Nanobody substitutions against a Paenibacillus transcriptional repressor

The target is a transcriptional repressor from Paenibacillus, possibly just one domain of it: MAMELDMALDKLKSTGVRMTPQRYAILSFLLQSMTHPTADEIYRALADRFPSMSVATVYNNLKVFIEAGLVRELTYGDDSSRFDADMSEHYHAICEHCGTIADFEFPPLTEIEVAAATHTGFQVHGHRMEVYGICSACAKRVSH

The starting design is a nanobody of 112 residues: EVQLVESGGGLVQAGGSLRLSCVASGIPFSDNFLAWYRQPPGNERDWVATIVRDYTDYADSVKGRFTVSRDNAKNTLYLQMNSLEPEDTATYYCWDYQNRIWGQGTLVTVSS

Co-folded model of the target and the binder:
């Protein structure tokens, strides 16, 4: 956690994003979160410290963090977006049986971005990747 | 229990300088996210400056004129205020995010 905060502060210096108290609180909550909260969940967690902060303010600060590469927006189905602090290089595995989302570390798949640019002519700005399968708990329930 | 006590406020003429101090007792500041806020008469508290570890940042209205710093050995947060303007008149508060505590405030009055 302290190491991840150092990396976030370094990123902010390099991108010029200002670290206001509200932004620190949102980023710190995400870095400490064991879940992928929605903007409303973030707002509710911080409302007592920032009584004048609105859900709209939370969204606006998350947008700033997404543009700076500090936070990732996760959208699954037609549910509200969820947010993850993108401080370490990691991807998501999704259990098709129970819906559990697990993080795993892997070097960025930059080759896919190069391949996409070559084949489509796009100026590629990034990618998102998830893997799907059955989590260990669900696999044990059906194991032979 | 952590207590924060600001000092160094007072009356100063425009263009002058003032140094505010905020002393913590009960627990060290350490790596905590610390901030200065100010509340102008009849208005809400406005963020002024932050410091966490060696990272600092400022509101646009004070950037280049104010400097936040800390002295961990003295458990003290500072705000050096230069080129003061009448619009800087406010009660100044220090804030420790991790401990969820405000100081009692110190009044700064900048006369024209």
């Amino acid at each position: 956690m302290a190491m991840e905060l150092d990396m976030a502060l370094d990123k902010l210096k390099s991108t010029g994003v200002r670290m206001t108290p509200q932004r620190y609180a949102i980023l710190s909550f995400l870095l400490q979160s064991m879940t992928h909260p929605t903007a409303d969940e973030i707002y509710r967690a911080l409302a007592d410290r920032f009584p004048s902060m609105s859900v709209a303010t939370v969204y606006n600060n998350l947008k700033v963090f997404i543009e700076a590469g500090l936070v990732r927006e996760l959208t699954y189905g037609d549910d509200s977006s969820r947010f993850d602090a993108d401080m370490s290089e990691h991807y998501h595995a999704i259990c098709e049986h129970c819906g559990t989302i697990a993080d795993f570390e892997f070097p960025p798949l930059t080759e896919i971005e190069v391949a996409a640019a070559t084949h489509t002519g796009f100026q590629v700005h990034g990618h998102r990747m998830e893997v799907y399968g059955i989590c260990s708990a669900c696999a044990k329930r059906v194991s032979h | 229990e952590v207590q924060l006590v600001e000092s160094g406020g007072g009356l100063v003429q425009a263009g002058g300088s003032l140094r505010l101090s905020c002393v913590a007792s009960g627990i060290p500041f350490s790596d905590n996210f610390l901030a200065w806020y100010r509340q102008p008469p009849g208005n809400e508290r406005d963020w002024v400056a932050t410091i966490v570890r060696d990272y600092t940042d400022y509101a646009d209205s004070v950037k280049g004129r104010f400097t936040v710093s800390r002295d961990n050995a003295k458990n003290t947060l500072y705000l050096q205020m230069n080129s003061l303007e009448p619009e800087d008149t406010a009660t100044y508060y220090c804030w420790d995010y991790q401990n969820r505590i405000w100081g009692q405030g110190t009044l700064v009055t900048v006369s024209s």

All structures here are modeled rather than measured, so every effect on binding is a prediction. Numbering is sequential along each chain and follows no antibody scheme.

The nanobody sits across two target helices and the loop between them. Its Phe33, Tyr37, Trp47, Thr50 and Trp95 surround the target's Pro21. Its CDR2 runs along the target's Leu5, Asp6, Leu9, Lys13, Arg18 and Met19, while CDR3 meets Tyr24, Ala25, Arg49 and Phe50. Two salt bridges join the chains, from binder Arg53 to target Asp6 and from binder Asp60 to target Arg18. Each variant is made from the working design, the best so far, and compared with it.

What's the verdict on p.Asp57Gln? Unfavorable, with weaker predicted binding. Asp57 in CDR2 lies against the target's Arg18 and hydrogen-bonds to the Met19 backbone. Glutamine is longer and uncharged, so it may suit this spot beside an arginine less well, though the variant's pose is too uncertain to show that. The starting design stays.

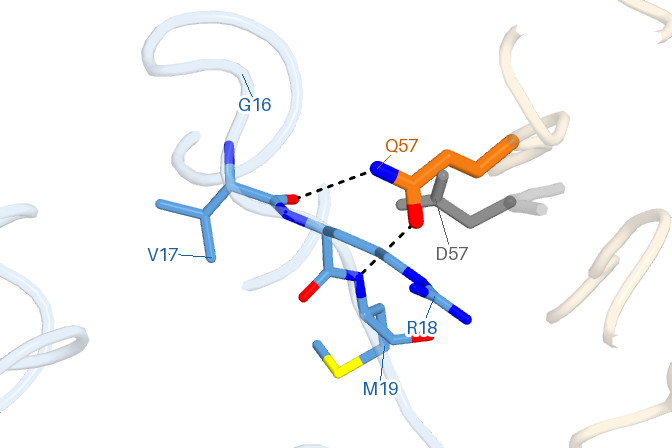
Position 57 in p.Asp57Gln near target Arg18 and Met19, with the old side chain gray, the new one orange and target residues blue. Only one of the repeated predictions is pictured each time, with dashes for its possible hydrogen bonds; the text goes by what most predictions agree on, which may be fewer bonds.

Would p.Phe33Trp+p.Val52His outcompete the working design? No, it is predicted to lose by a wide margin. Phe33 in CDR1 covers the target's Met19, Pro21 and Tyr24, and Val52 in CDR2 touches Leu9. A bulkier ring could crowd the first site, and a polar one could be ill-suited to the second. The model cannot place the variant reliably, and neither substitution can be singled out.

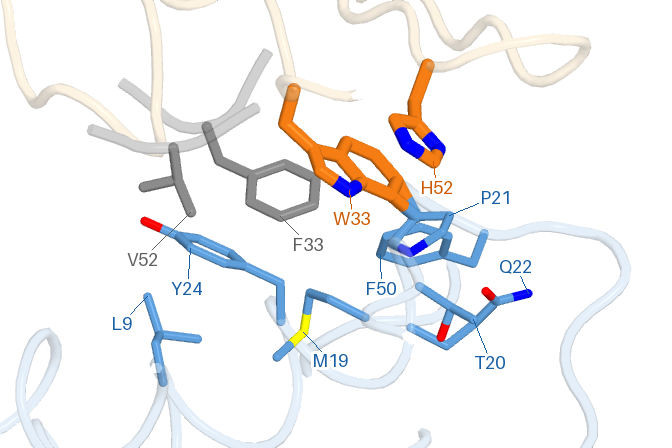
The p.Phe33Trp+p.Val52His substitutions among target Leu9, Met19, Pro21 and Tyr24.

Before ordering p.Phe33Leu, should we expect it to hurt binding? No, it is predicted to be essentially neutral. Leucine keeps the contacts with target Pro21 and Tyr24 but gives up Met19, and the binder's Arg53 and Gln98 each lose a hydrogen bond. A smaller hydrophobic side chain apparently does enough here, but with no gain, Phe33 stays.

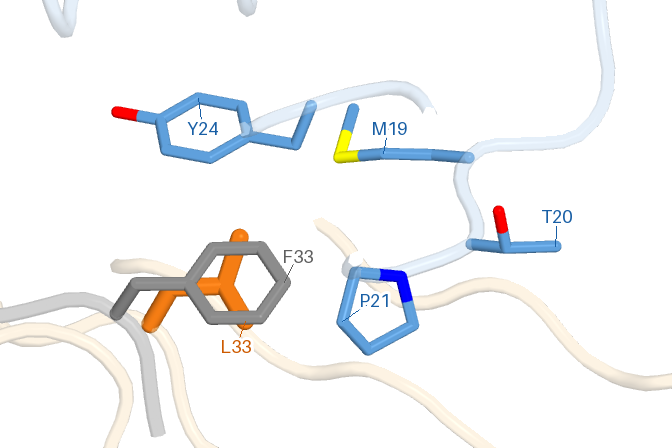
The p.Phe33Leu substitution beside target Met19, Pro21 and Tyr24.

What's the verdict on p.Thr50Val? Very favorable: predicted binding improves greatly. Thr50 in CDR2 touches the target's Pro21 and hydrogen-bonds to the Met19 backbone. Valine, nearly the same shape with a methyl in place of the hydroxyl, keeps only the proline contact. Burying a hydroxyl in these hydrophobic surroundings probably costs more than its bond repays. This becomes the working design.

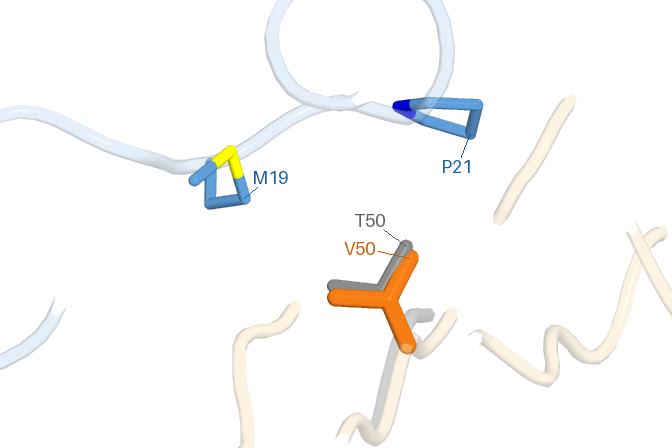
The p.Thr50Val substitution beside target Met19 and Pro21.

Would p.Tyr55Val+p.Tyr97Phe beat the working design? No, it is expected to fall far behind. Valine at CDR2 position 55 still touches the target's Leu9 but no longer reaches Met19. In CDR3, Phe97 stays against Ala25, Arg49 and Phe50, but loses Tyr24 and both of the tyrosine's hydrogen bonds to Arg49. The binder's Trp47 and Trp95 also lose contacts. Either substitution, or both, could be responsible.

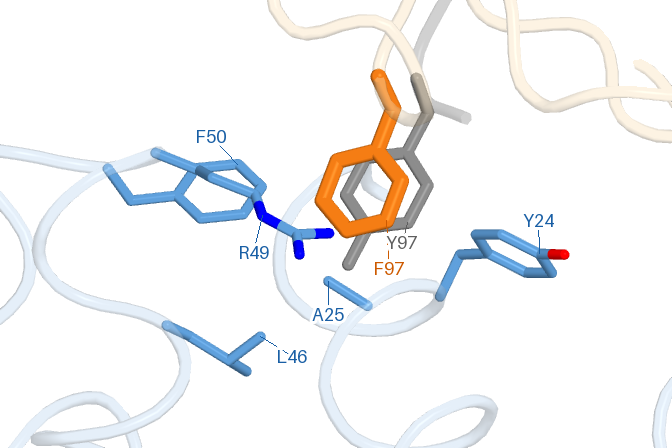
The p.Tyr97Phe substitution among target Tyr24, Ala25, Arg49 and Phe50.

Does p.Gln98Val hurt binding? Yes, predicted binding suffers badly. Gln98 in CDR3 hydrogen-bonds to the target's Tyr24, which a valine side chain cannot do. That bond may be an important support in this design, although no dependable pose emerges to confirm it. Gln98 stays.

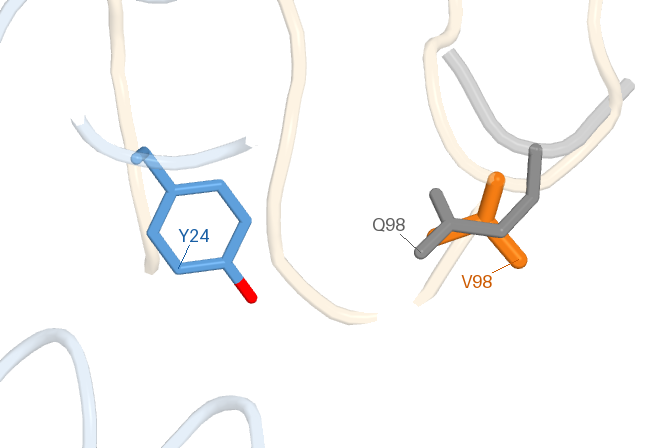
The p.Gln98Val substitution next to target Tyr24.

What's the verdict on p.Val52Tyr+p.Arg100Asn? Favorable, as modeled binding improves. Where valine touches only the target's Leu9, Tyr52 spans Leu5, Leu9 and Tyr24. In CDR3, Asn100 gives up arginine's salt bridge with target Asp48, but stays against Arg49 without a repelling positive charge.

Elsewhere, binder Tyr58 and Gln98 gain backbone hydrogen bonds to Arg18 and Arg49 respectively, and Trp95 shifts from Pro21 to Arg49. Tyr97 loses its Phe50 contact and its side-chain bond to Arg49. Broader packing and relief of repulsion are both plausible causes, and the pair is carried forward together.

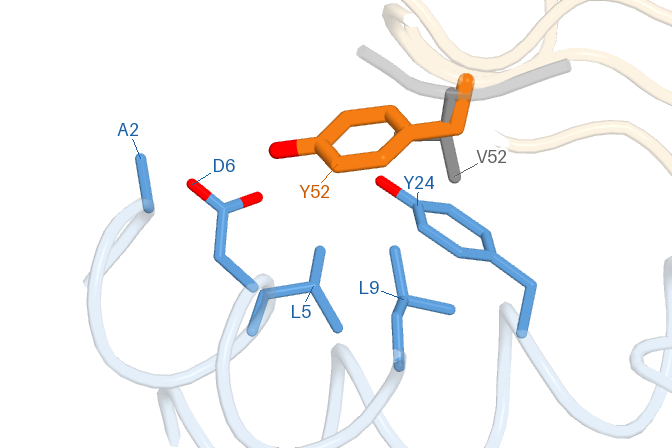
The p.Val52Tyr substitution beside target Leu5, Leu9 and Tyr24.

Would p.Gln98Val outcompete this new working design? Plausibly not; the two are predicted to be evenly matched. The hydrogen bond to target Tyr24 goes, but valine keeps the backbone bond to Arg49. That bond, or Tyr52 now resting on Tyr24, may explain why the earlier penalty disappears. What a substitution costs can depend on the rest of the design. Gln98 is kept.

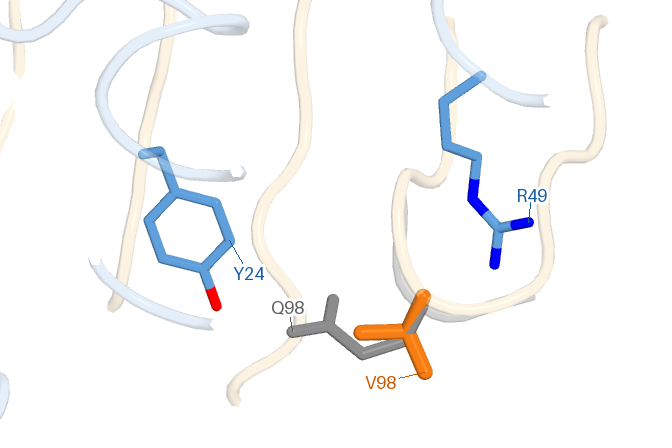
The p.Gln98Val substitution near target Tyr24 and Arg49.

Would ordering p.Tyr97Trp mean giving up some binding? Yes, the prediction is weaker. Tryptophan keeps tyrosine's contacts with target Tyr24, Ala25 and Arg49 and adds Phe50. However, binder Asp57 loses its hydrogen bond to Met19, and Trp95 and Gln98 lose their hold on Arg49. The larger ring seems to win a local contact by unsettling the wider fit, so Tyr97 stays.

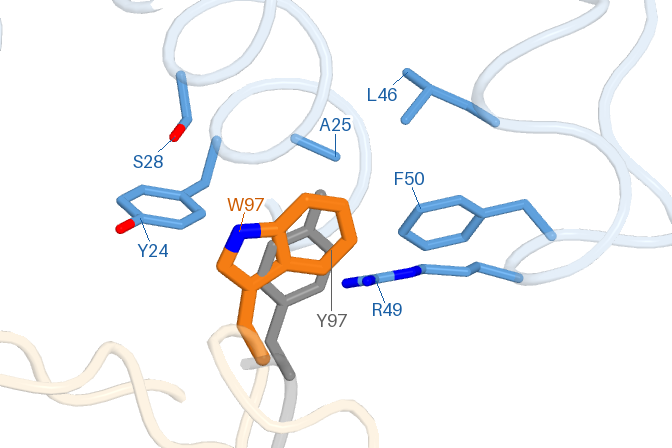
The p.Tyr97Trp substitution among target Tyr24, Ala25, Arg49 and Phe50.

What's the verdict on p.Phe33Arg+p.Tyr55Phe? Very unfavorable, with much weaker predicted binding. Arginine replaces a ring lying on the target's Pro21 and Tyr24, while position 55, against Leu9 and Met19, loses only a hydroxyl. A buried charge at 33 is the likelier culprit on chemical grounds, but the pose is unreliable and the two effects cannot be separated.

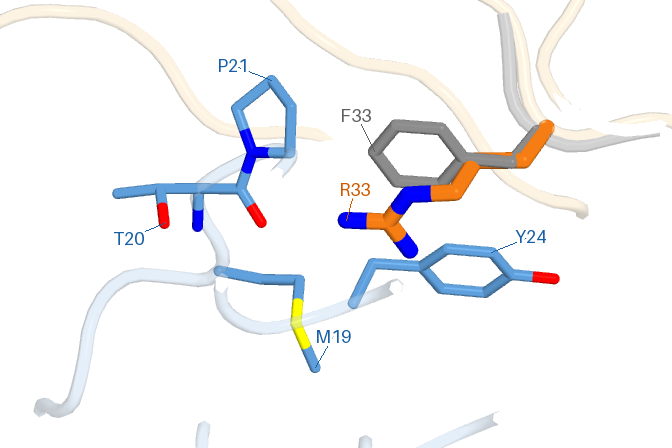
The p.Phe33Arg substitution near target Pro21 and Tyr24, with the variant laid onto the earlier design's pose.

Could p.Phe33Tyr+p.Asp57Ser outcompete the working design? No, it is predicted to lose heavily. Tyr33 keeps the ring contacts and adds hydrogen bonds to the target backbone at Met19 and Thr20. Ser57 only grazes Arg18, losing aspartate's salt bridge there and its bond to Met19. Binder Trp47, Trp95 and Gln98 lose contacts too. Losing the acid would fit the p.Asp57Gln result, though the new hydroxyl at 33 may also carry a burial cost.

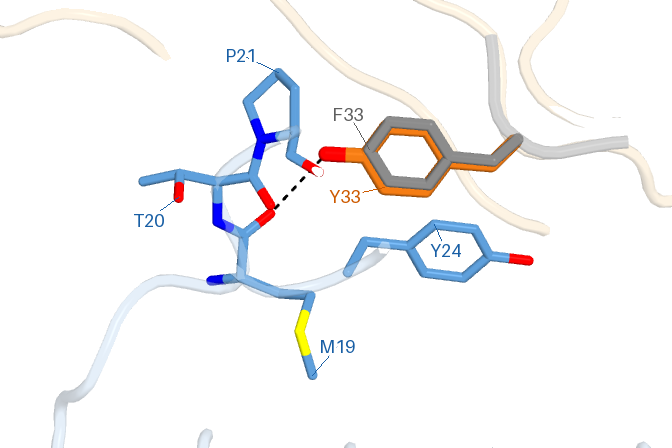
The p.Phe33Tyr substitution beside target Met19, Thr20, Pro21 and Tyr24.

Is p.Phe33His+p.Tyr58Arg likely to hurt binding? Yes, modeled binding drops sharply. Histidine puts a polar ring where phenylalanine meets the target's Pro21 and Tyr24. Tyr58 in CDR2 bonds to target Arg18 through its backbone, and an arginine here could bring two positive charges close. Both are guesses, since the model finds no convincing placement.

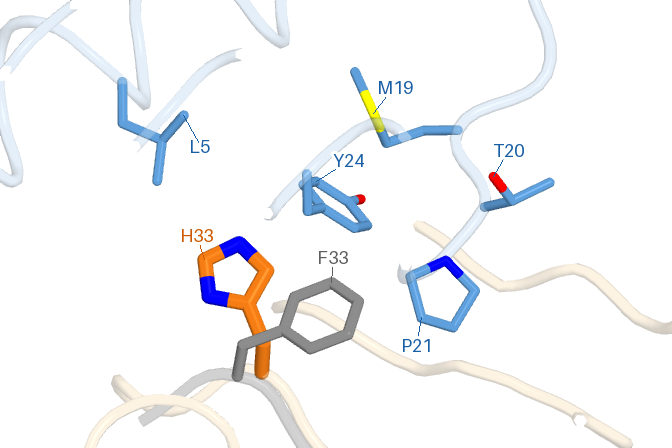
The p.Phe33His substitution near target Met19, Pro21 and Tyr24.

What's the verdict on p.Phe33Leu+p.Tyr97Gln? Strongly unfavorable for predicted binding. Leu33 touches the target's Tyr24 but not Pro21. Gln97 keeps the backbone bond to Arg49 but none of the ring's packing against Tyr24, Ala25 and Arg49. Binder Val50 picks up Tyr24, while Tyr58, Trp95 and Gln98 each lose an interaction. Since p.Phe33Leu alone looks neutral, suspicion falls on position 97, although that comparison comes from the starting design.

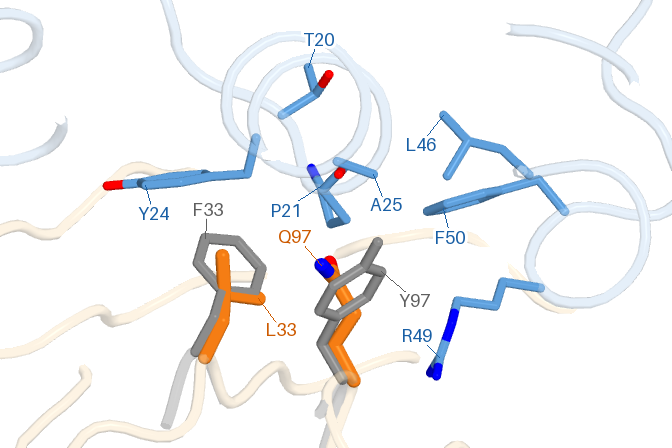
The p.Phe33Leu+p.Tyr97Gln substitutions around target Pro21, Tyr24, Ala25 and Arg49.

Would p.Val50Thr+p.Tyr97Phe win against the working design? No, it is expected to bind less well. The restored threonine only brushes the target's Met19 and Pro21, whereas valine sits against Pro21. Phe97 retains tyrosine's contacts, but binder Trp47, Trp95 and Gln98 each lose one. The result agrees with the earlier preference for valine at 50, without clearing Phe97.

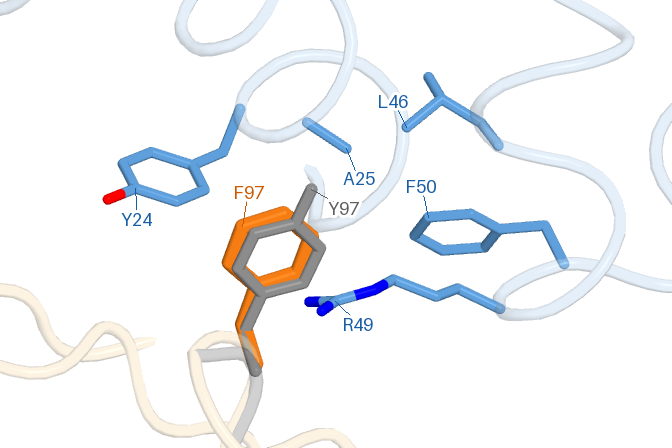
The p.Tyr97Phe substitution beside target Tyr24, Ala25 and Arg49.

Before p.Tyr55Arg goes on an order sheet, does it hurt binding? No, it is predicted to help. Tyrosine lies on the target's Leu9 and Met19. Arginine keeps Leu9, forms salt bridges with Asp6 and Asp10, and hydrogen-bonds to the Asp6 backbone. Binder Phe33, Val50 and Tyr52 now cover Met19. A long side chain with a positive tip appears well matched to a helix where acids flank a leucine. This becomes the working design.

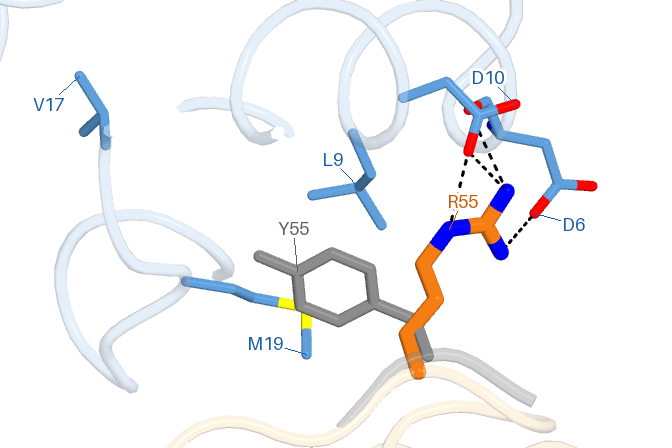
The p.Tyr55Arg substitution beside target Asp6, Leu9, Asp10 and Met19.

What's the verdict on p.Asp57Glu? Neutral, with predicted binding about unchanged. Glutamate still lies against the target's Arg18 and Met19, though the hydrogen bond to the Met19 backbone goes, as does binder Val50's contact with that residue. Set beside the glutamine and serine variants, this suggests that negative charge matters more here than exact length. Asp57 stays.

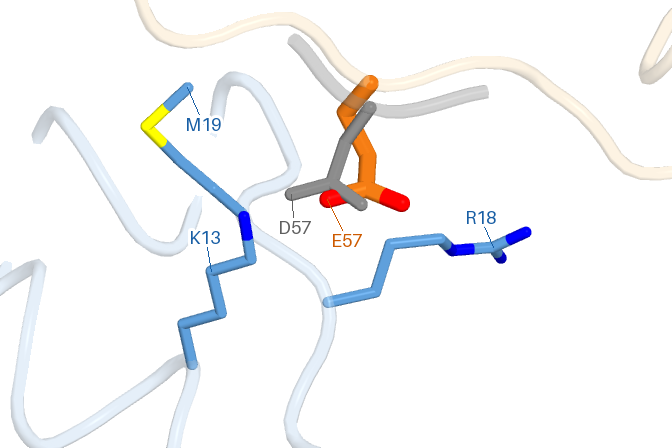
The p.Asp57Glu substitution near target Arg18 and Met19.

Would p.Tyr97Gly outcompete the working design? No, it is predicted to lose by a long way. Tyr97 rests on the target's Tyr24, Ala25, Arg49 and Phe50 and makes a backbone bond to Arg49, whereas glycine scarcely reaches Tyr24 and Arg49. Binder Tyr52 slips from Tyr24 to Asp6, Arg55 loosens its grip on Asp6, and new contacts by Thr56 and Trp95 evidently fail to compensate. The ring probably helps hold the whole nanobody in position.

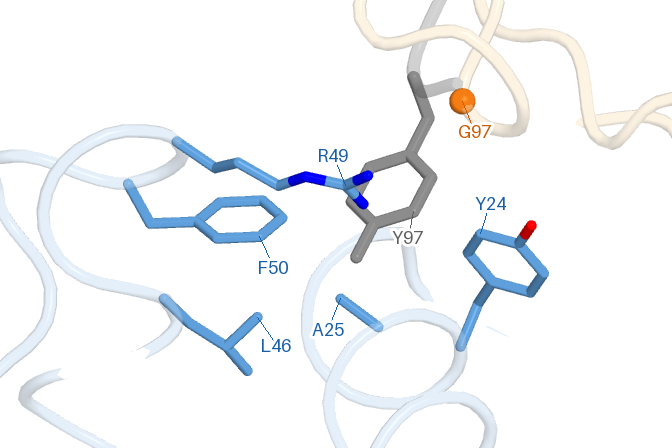
The p.Tyr97Gly substitution among target Tyr24, Ala25, Arg49 and Phe50.

The best design overall carries p.Thr50Val+p.Val52Tyr+p.Tyr55Arg+p.Arg100Asn. It is predicted to bind far better than the starting design, and its interface is modeled with confidence.

Its sequence is: EVQLVESGGGLVQAGGSLRLSCVASGIPFSDNFLAWYRQPPGNERDWVAVIYRDRTDYADSVKGRFTVSRDNAKNTLYLQMNSLEPEDTATYYCWDYQNNIWGQGTLVTVSS

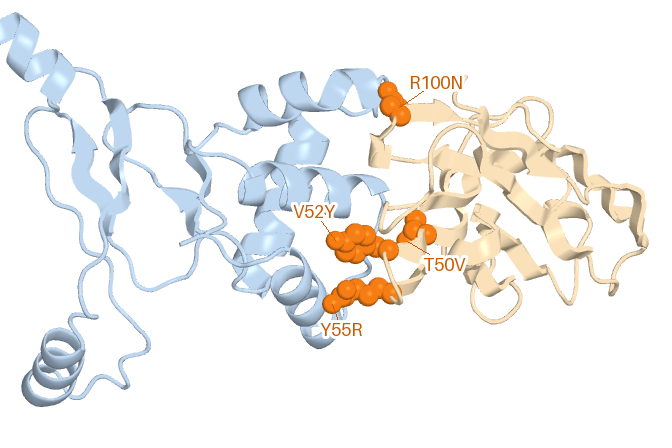
The final complex, with the target pale blue, the binder pale orange and side chains that differ from the start as orange spheres.

What does this target want from a binder? The predictions favor hydrophobic cover for its Met19, Pro21 and Tyr24, supplied by Phe33 and Val50 alongside framework Tyr37 and Trp47. Leucine can serve at 33, but every variant with a larger, polar or charged residue there fares much worse, always with a second substitution present. Tyr52 extends the cover to the target's Leu5 and Leu9, though its benefit is seen only together with Asn100.

Around that center, the predictions favor complementary charge: Arg53 and Arg55 facing the target's Asp6 and Asp10, acids at 57 and 60 facing Arg18, and perhaps a neutral residue at 100 beside Arg49. In CDR3 they favor tyrosine at 97, since tryptophan, glycine and the paired variants with phenylalanine or glutamine all fall behind. Position 98 tolerates valine only in the design with Tyr52 and Asn100. The changes to avoid are removing the ring at 97, neutralizing 57, and putting polar groups into the hydrophobic center, even when they offer a hydrogen bond.